Interviewer: The target is an EfeO-type cupredoxin-like domain-containing protein: MSRVRNAVLRGIAMASYVFAAPAFAGAYVVTIEQMRFNPPTLTVHRGDEVVWVNKDFVAHTASTDAQGFDSRSIAPDASWRFRVGTPGRYTYRCIFHPTMHGTLIVEPAP

The starting design is a 73-residue minibinder: MNSSGSSVSIRIMKKEFKKLIKELRELLKDTGNGEDAERYEAAFEKAVAAGDEEKMERILQSLEIYIQLLREN

In silico complex, binder last:
Amino acid sequence: MSRVRNAVLRGIAMASYVFAAPAFAGAYVVTIEQMRFNPPTLTVHRGDEVVWVNKDFVAHTASTDAQGFDSRSIAPDASWRFRVGTPGRYTYRCIFHPTMHGTLIVEPAP
Amino acid sequence: MNSSGSSVSIRIMKKEFKKLIKELRELLKDTGNGEDAERYEAAFEKAVAAGDEEKMERILQSLEIYIQLLREN
Repeated sequence: MSRVRNAVLRGIAMASYVFAAPAFAGAYVVTIEQMRFNPPTLTVHRGDEVVWVNKDFVAHTASTDAQGFDSRSIAPDASWRFRVGTPGRYTYRCIFHPTMHGTLIVEPAP
Repeated sequence: MNSSGSSVSIRIMKKEFKKLIKELRELLKDTGNGEDAERYEAAFEKAVAAGDEEKMERILQSLEIYIQLLREN
């Protein structure tokens, strides 16, 4: 009887901390300028949002080679938003300008 | 009307743009990226029409970097 009650109280406290844990995800910006992604490497957590802002004068993409993400064309002065999911290391590039590379590291939710 | 400093600066940047865009077009021949040159021209024309010297300079810097990357690769 007492062990079950203690488990429920501990479960409630754990559930309270889980509900109070980050209800709001972080937001990060990658600028695209001078044929570069800045920062070239970005670490975020699952559930965060990343915005690529094209400050260049030509169209760019932020595209992984395989599974992951593909912004499609981001016109000059446009942006693309993506909420990150599965933890992992994602190398990406601009499909129009293949010398342009970036890395997105997704960690589990805090 | 026109300030001599501003007028000279814009004239110099227009000359430099013509030189760089011609070089970019040559480097982009047969690359499939021909639209890039037209986007730079549209952006530069807009900056000139607005008298936006700071944007004109950013366009020239972006062109120089792009040309450098194309020459190195």

Where do they meet?

Designer: Binder helices 2 and 3 cover a site made mostly of target loops, including M35, F57, V58 and H97. All structures and binding effects here are model predictions, not experimental findings.

Interviewer: What does the binder edit N33Y do?

Designer: N33, in a loop, hydrogen-bonds to the backbone of target F96. With tyrosine, predicted affinity decreases. The ring rests against F96, which apparently does not repay the lost bond.

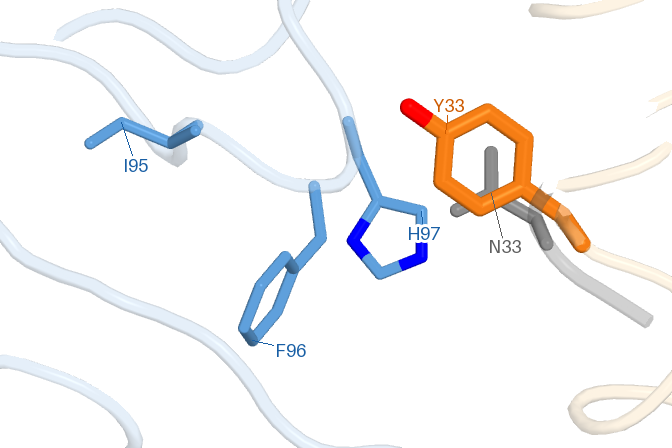
N33Y near target I95, F96 and H97, with the old side chain gray, the new one orange and target residues blue. Only one of the repeated predictions is pictured each time, with dashes for its possible hydrogen bonds; only those that persist from model to model count as bonds in the text.

Interviewer: And R39V+K55W?

Designer: Binder R39, on helix 2, touches target V58, while binder K55, on helix 3, touches target F57. The variant ranks far lower. It has no reliable docked arrangement, and neither edit can be singled out.

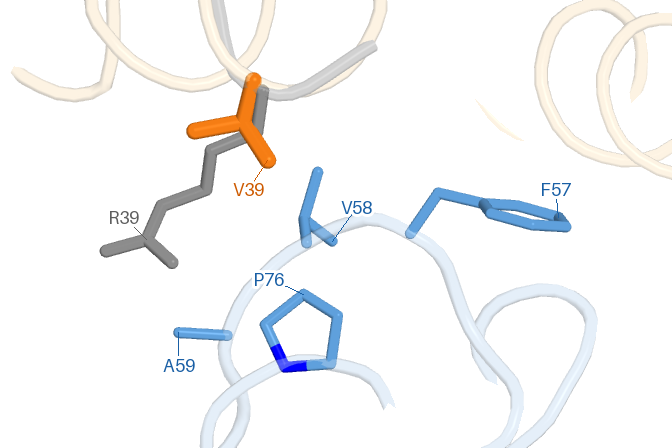
R39V, overlaid on the parent's pose, near target F57, V58 and P76.

Interviewer: What about L69Q?

Designer: L69, on helix 3, lies against target M35. Predicted binding is stronger, so this becomes the parent, the design that further edits build on. Glutamine hydrogen-bonds to target T99 and the M35 backbone, probably gaining from polar groups that leucine cannot satisfy.

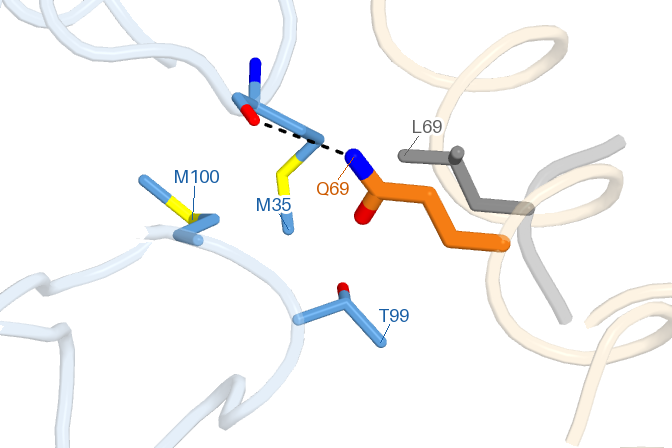
L69Q beside target M35, T99 and M100.

Interviewer: How does D36E fare?

Designer: D36, on helix 2, touches target V58 and hydrogen-bonds to target H97. Predicted affinity decreases sharply. Glutamate still bonds to H97 and leans on it, but binder R39 loses target V58, and binder Y40 and S62 lose their packing against target F57. The extra carbon may push the binder out of register.

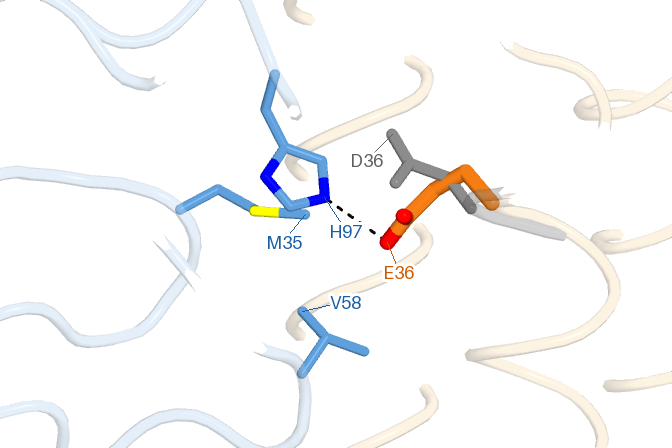
D36E near target M35, V58 and H97, with the parent overlaid on the new pose.

Interviewer: What happens with Y66W?

Designer: Y66, on helix 3, sits against target M35 and H97. Predicted binding is much weaker. Tryptophan keeps both partners, but binder N33 and Q69 lose their bonds to the target backbone, suggesting that the larger ring crowds the interface.

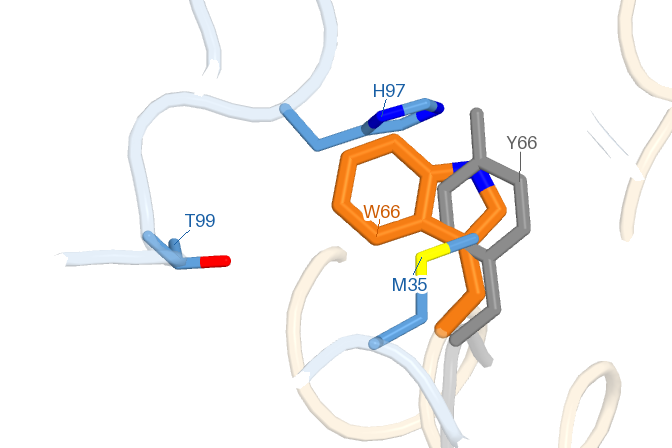
Y66W beside target M35, H97 and T99.

Interviewer: And Y40K?

Designer: Y40, on helix 2, packs against target F57 and V58. This ranks far below the parent. Lysine only grazes target M35, V58 and H97, and binder D36, R39 and A43 lose packing too. A flexible, charged chain seems a poor substitute for a ring on this hydrophobic patch.

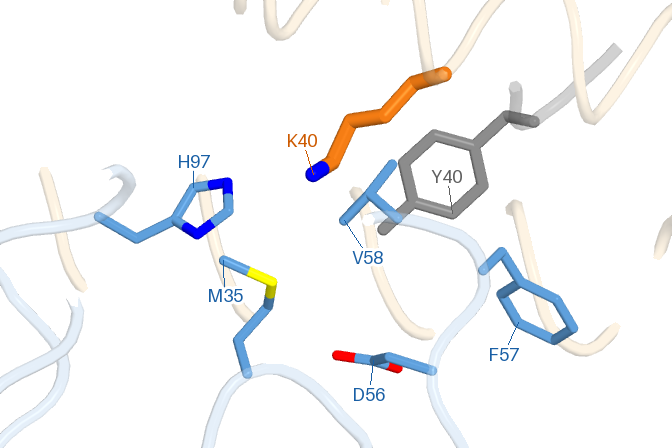
Y40K among target M35, F57, V58 and H97.

Interviewer: What does R39P do?

Designer: It replaces the arginine lying on target V58, and predicted affinity decreases greatly. Proline still touches V58, so the contacts don't explain the drop, though proline may strain helix 2.

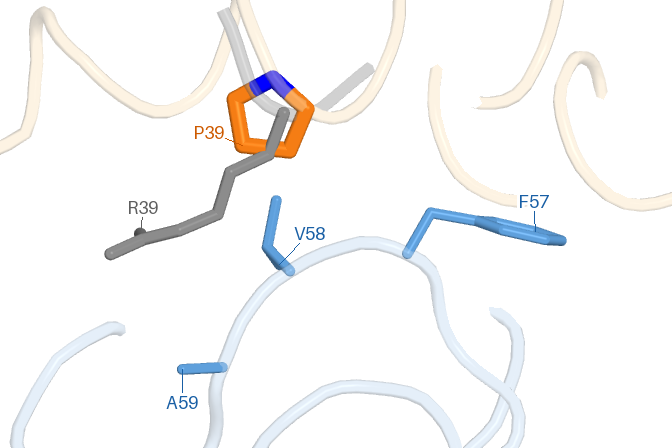
R39P near target F57, V58 and A59.

Interviewer: And R39T, at that same contact with target V58?

Designer: Predicted binding is weaker. Threonine keeps the contact, but binder I65 loses target M35. A short, beta-branched residue may suit this helix less well than arginine.

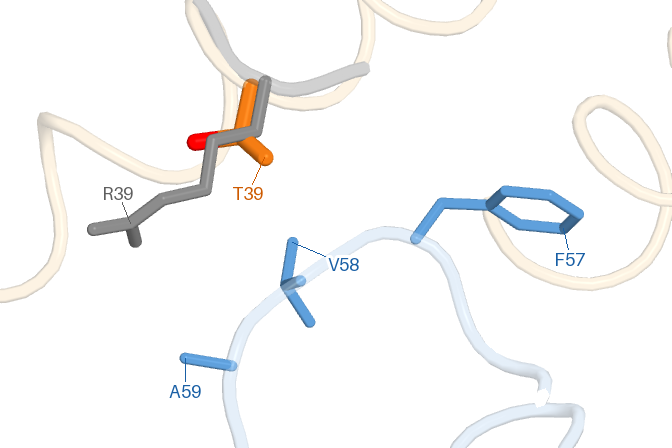
R39T near target F57, V58 and A59.

Interviewer: How about I59Y?

Designer: I59, on helix 3, rests against target F57. The variant ranks much lower. No dependable binding pose emerges; perhaps tyrosine takes up the room that F57 needs.

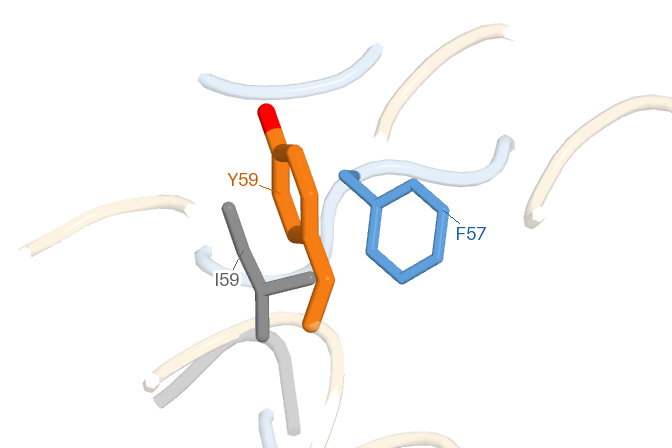
I59Y beside target F57.

Interviewer: What comes of Y66Q?

Designer: It removes the ring touching target M35 and H97. Predicted affinity increases, and Y66Q joins L69Q in the parent. Glutamine keeps only the M35 contact, and binder Q69 loses its bond to that residue's backbone. The contacts don't account for the gain, although a slimmer polar side chain may fit more easily.

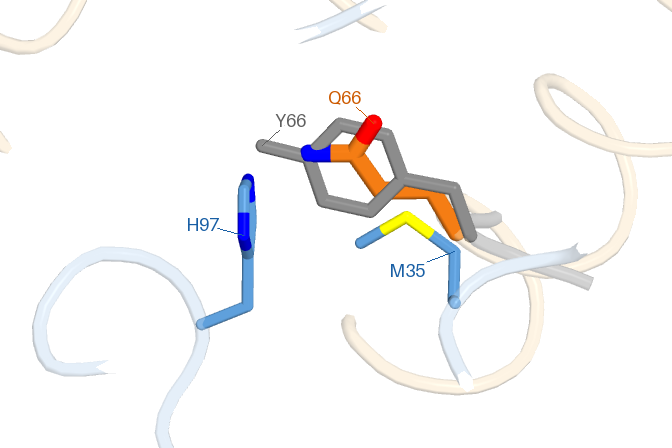
Y66Q beside target M35 and H97.

Interviewer: And Q66I+N73S?

Designer: Q66 touches target M35, and the binder's terminal N73 just brushes target T99. Together the edits make predicted binding much weaker. Isoleucine retains M35, while serine has no lasting partner. Branching at 66 or shortening at 73 could be responsible.

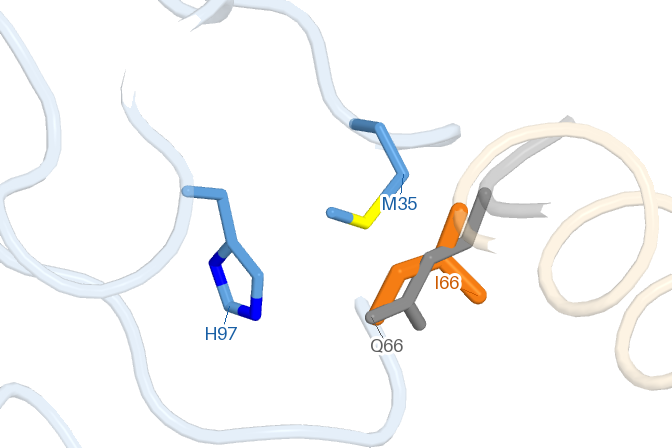
Q66I beside target M35 and H97.

Interviewer: What about R39V alone?

Designer: In this parent, R39 reaches target V58 and P76. Predicted affinity decreases steeply. Valine keeps only V58, and binder A43 loses target F57. Like proline and threonine, it lacks arginine's reach and helix preference, and either could matter.

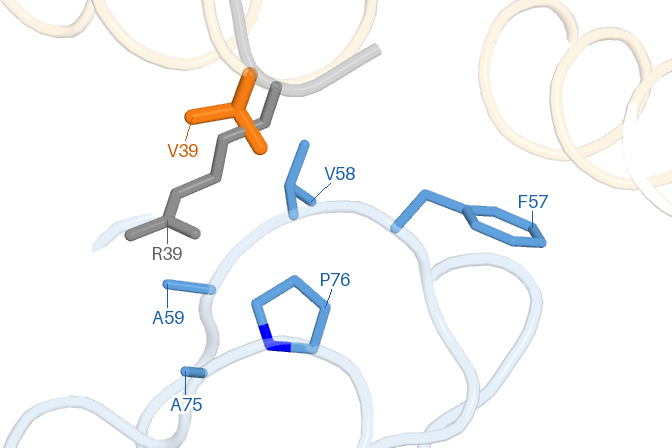
R39V near target F57, V58 and P76.

Interviewer: How does K55F+I59A fare?

Designer: Both original binder residues lie against target F57. The pair ranks far lower, and the binder cannot be placed with confidence. Added bulk at 55 or a cavity at 59 might spoil the seat for F57, but their effects aren't separated.

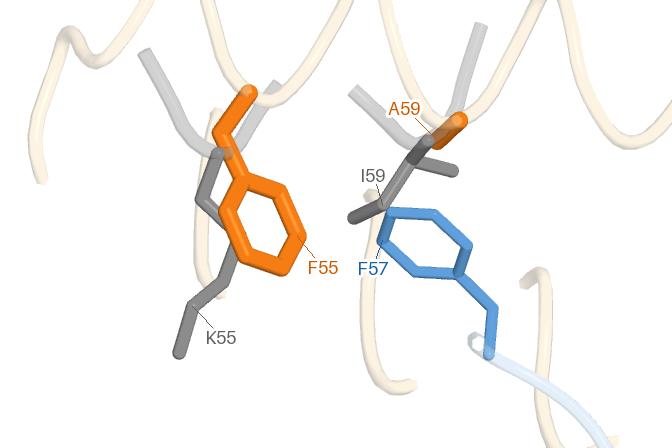
K55F+I59A around target F57.

Interviewer: And R58E?

Designer: R58, on helix 3, forms a salt bridge with target E33, hydrogen-bonds to the backbone of target K55 and touches target F57. Reversing the charge makes predicted binding weaker. Only the F57 contact survives, and glutamate probably repels E33.

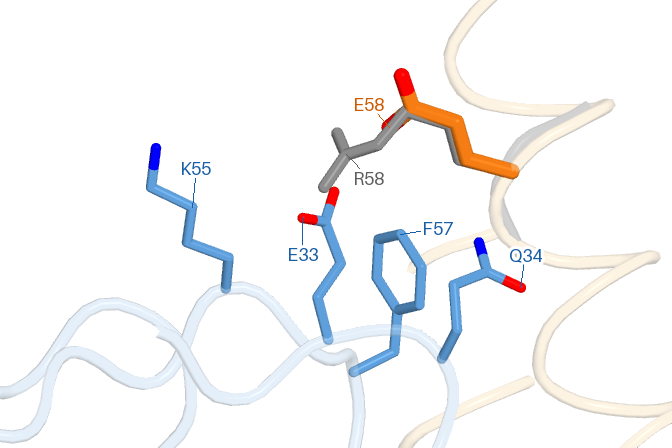
R58E among target E33, Q34, K55 and F57.

Interviewer: What does N73Y do?

Designer: N73 makes only glancing contact with target T99. Predicted affinity is essentially unchanged. Tyrosine settles against target P98 and T99, but packing at a possibly mobile chain end may be worth little.

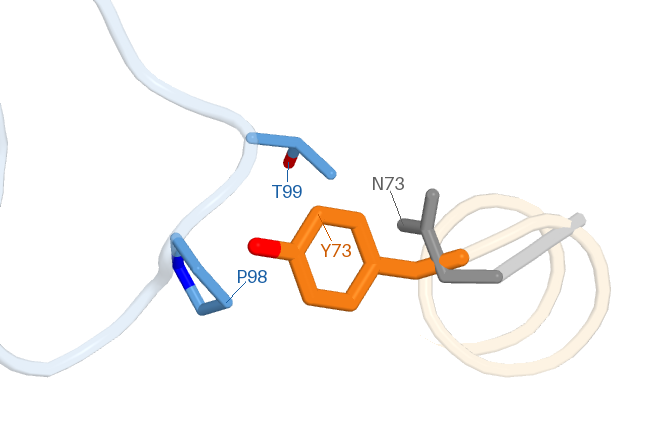
N73Y beside target P98 and T99.

Interviewer: What about Y40V+Q66V?

Designer: Y40 covers target F57 and V58, and Q66 meets target M35. This variant ranks far lower, with no trustworthy pose. Two short, branched side chains might underfill the interface or unsettle the helices; each one's share is unknown.

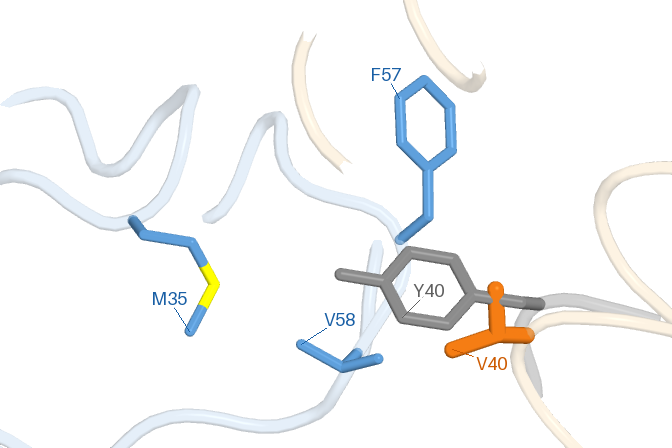
Y40V, overlaid on the parent's pose, near target M35, F57 and V58.

Interviewer: And the reversion Q69L?

Designer: In this parent, Q69 hydrogen-bonds only to target T99. The variant ranks about the same, so glutamine stays. Leucine returns to target M35. Glutamine's earlier advantage may have depended on the backbone bond that disappears with Y66Q.

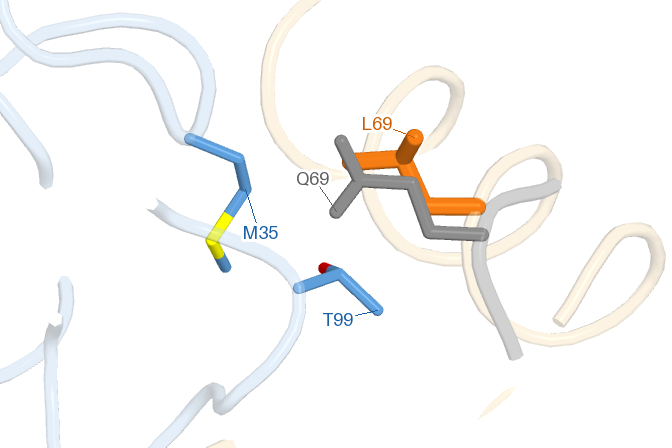
Q69L beside target M35 and T99.

Interviewer: What happens with E38D+I65S?

Designer: E38, on helix 2, has no consistent target contact, while I65, on helix 3, touches target Q34 and M35. Predicted affinity increases, and both edits are kept. Aspartate also finds no target partner, serine retains both neighbors, and binder Q69 regains its bond to the target M35 backbone. The smaller serine may let helix 3 settle closer, but neither edit can be credited alone.

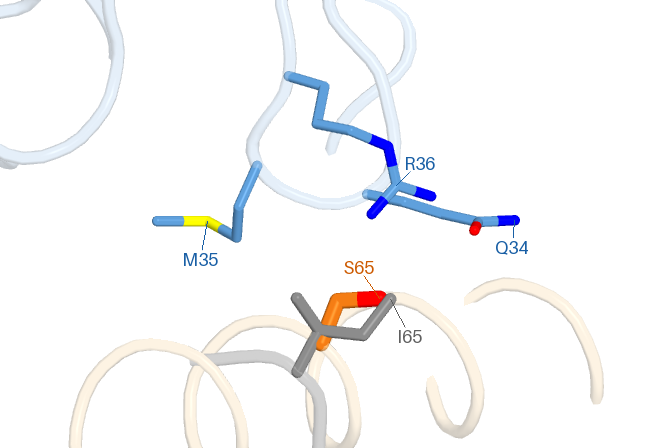
I65S beside target Q34, M35 and R36.

Interviewer: Which design is best overall?

Designer: The one carrying E38D+I65S+Y66Q+L69Q, which ranks far higher than the start and has a confidently predicted interface: MNSSGSSVSIRIMKKEFKKLIKELRELLKDTGNGEDADRYEAAFEKAVAAGDEEKMERILQSLESQIQQLREN

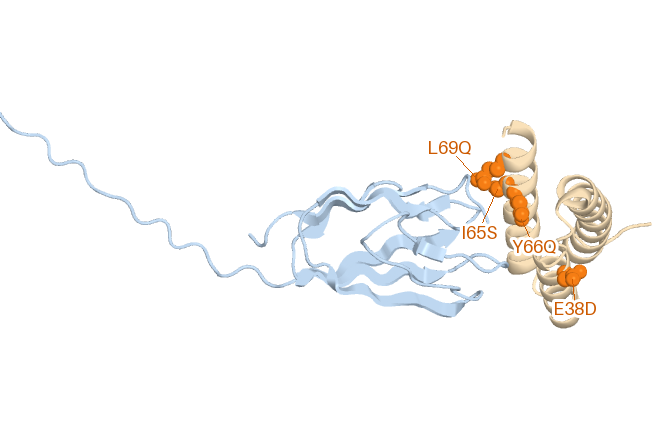
The final complex, with the target pale blue, the binder pale orange and side chains that differ from the start as orange spheres.

Interviewer: What does this target want from a binder?

Designer: The predictions favor a snug seat for target F57, built from binder Y40, A43, K55, R58, I59 and S62, with binder D36, R39 and Y40 covering target V58. That suggests an aromatic ring at 40, a compact hydrophobic residue at 59 and a long, helix-friendly side chain at 39. Polar contacts surround this core: a short acid at 36 for target H97, arginine at 58 for target E33, glutamine at 61 for target Q34 and serine at 62 for target D56.

Near target M35, they favor glutamine at 66 and, depending on its neighbors, at 69; serine at 65 is supported only alongside E38D. They argue against proline or beta-branched residues at 39, a longer acid at 36, lysine at 40, negative charge at 58, tyrosine at 33 or 59, and tryptophan at 66.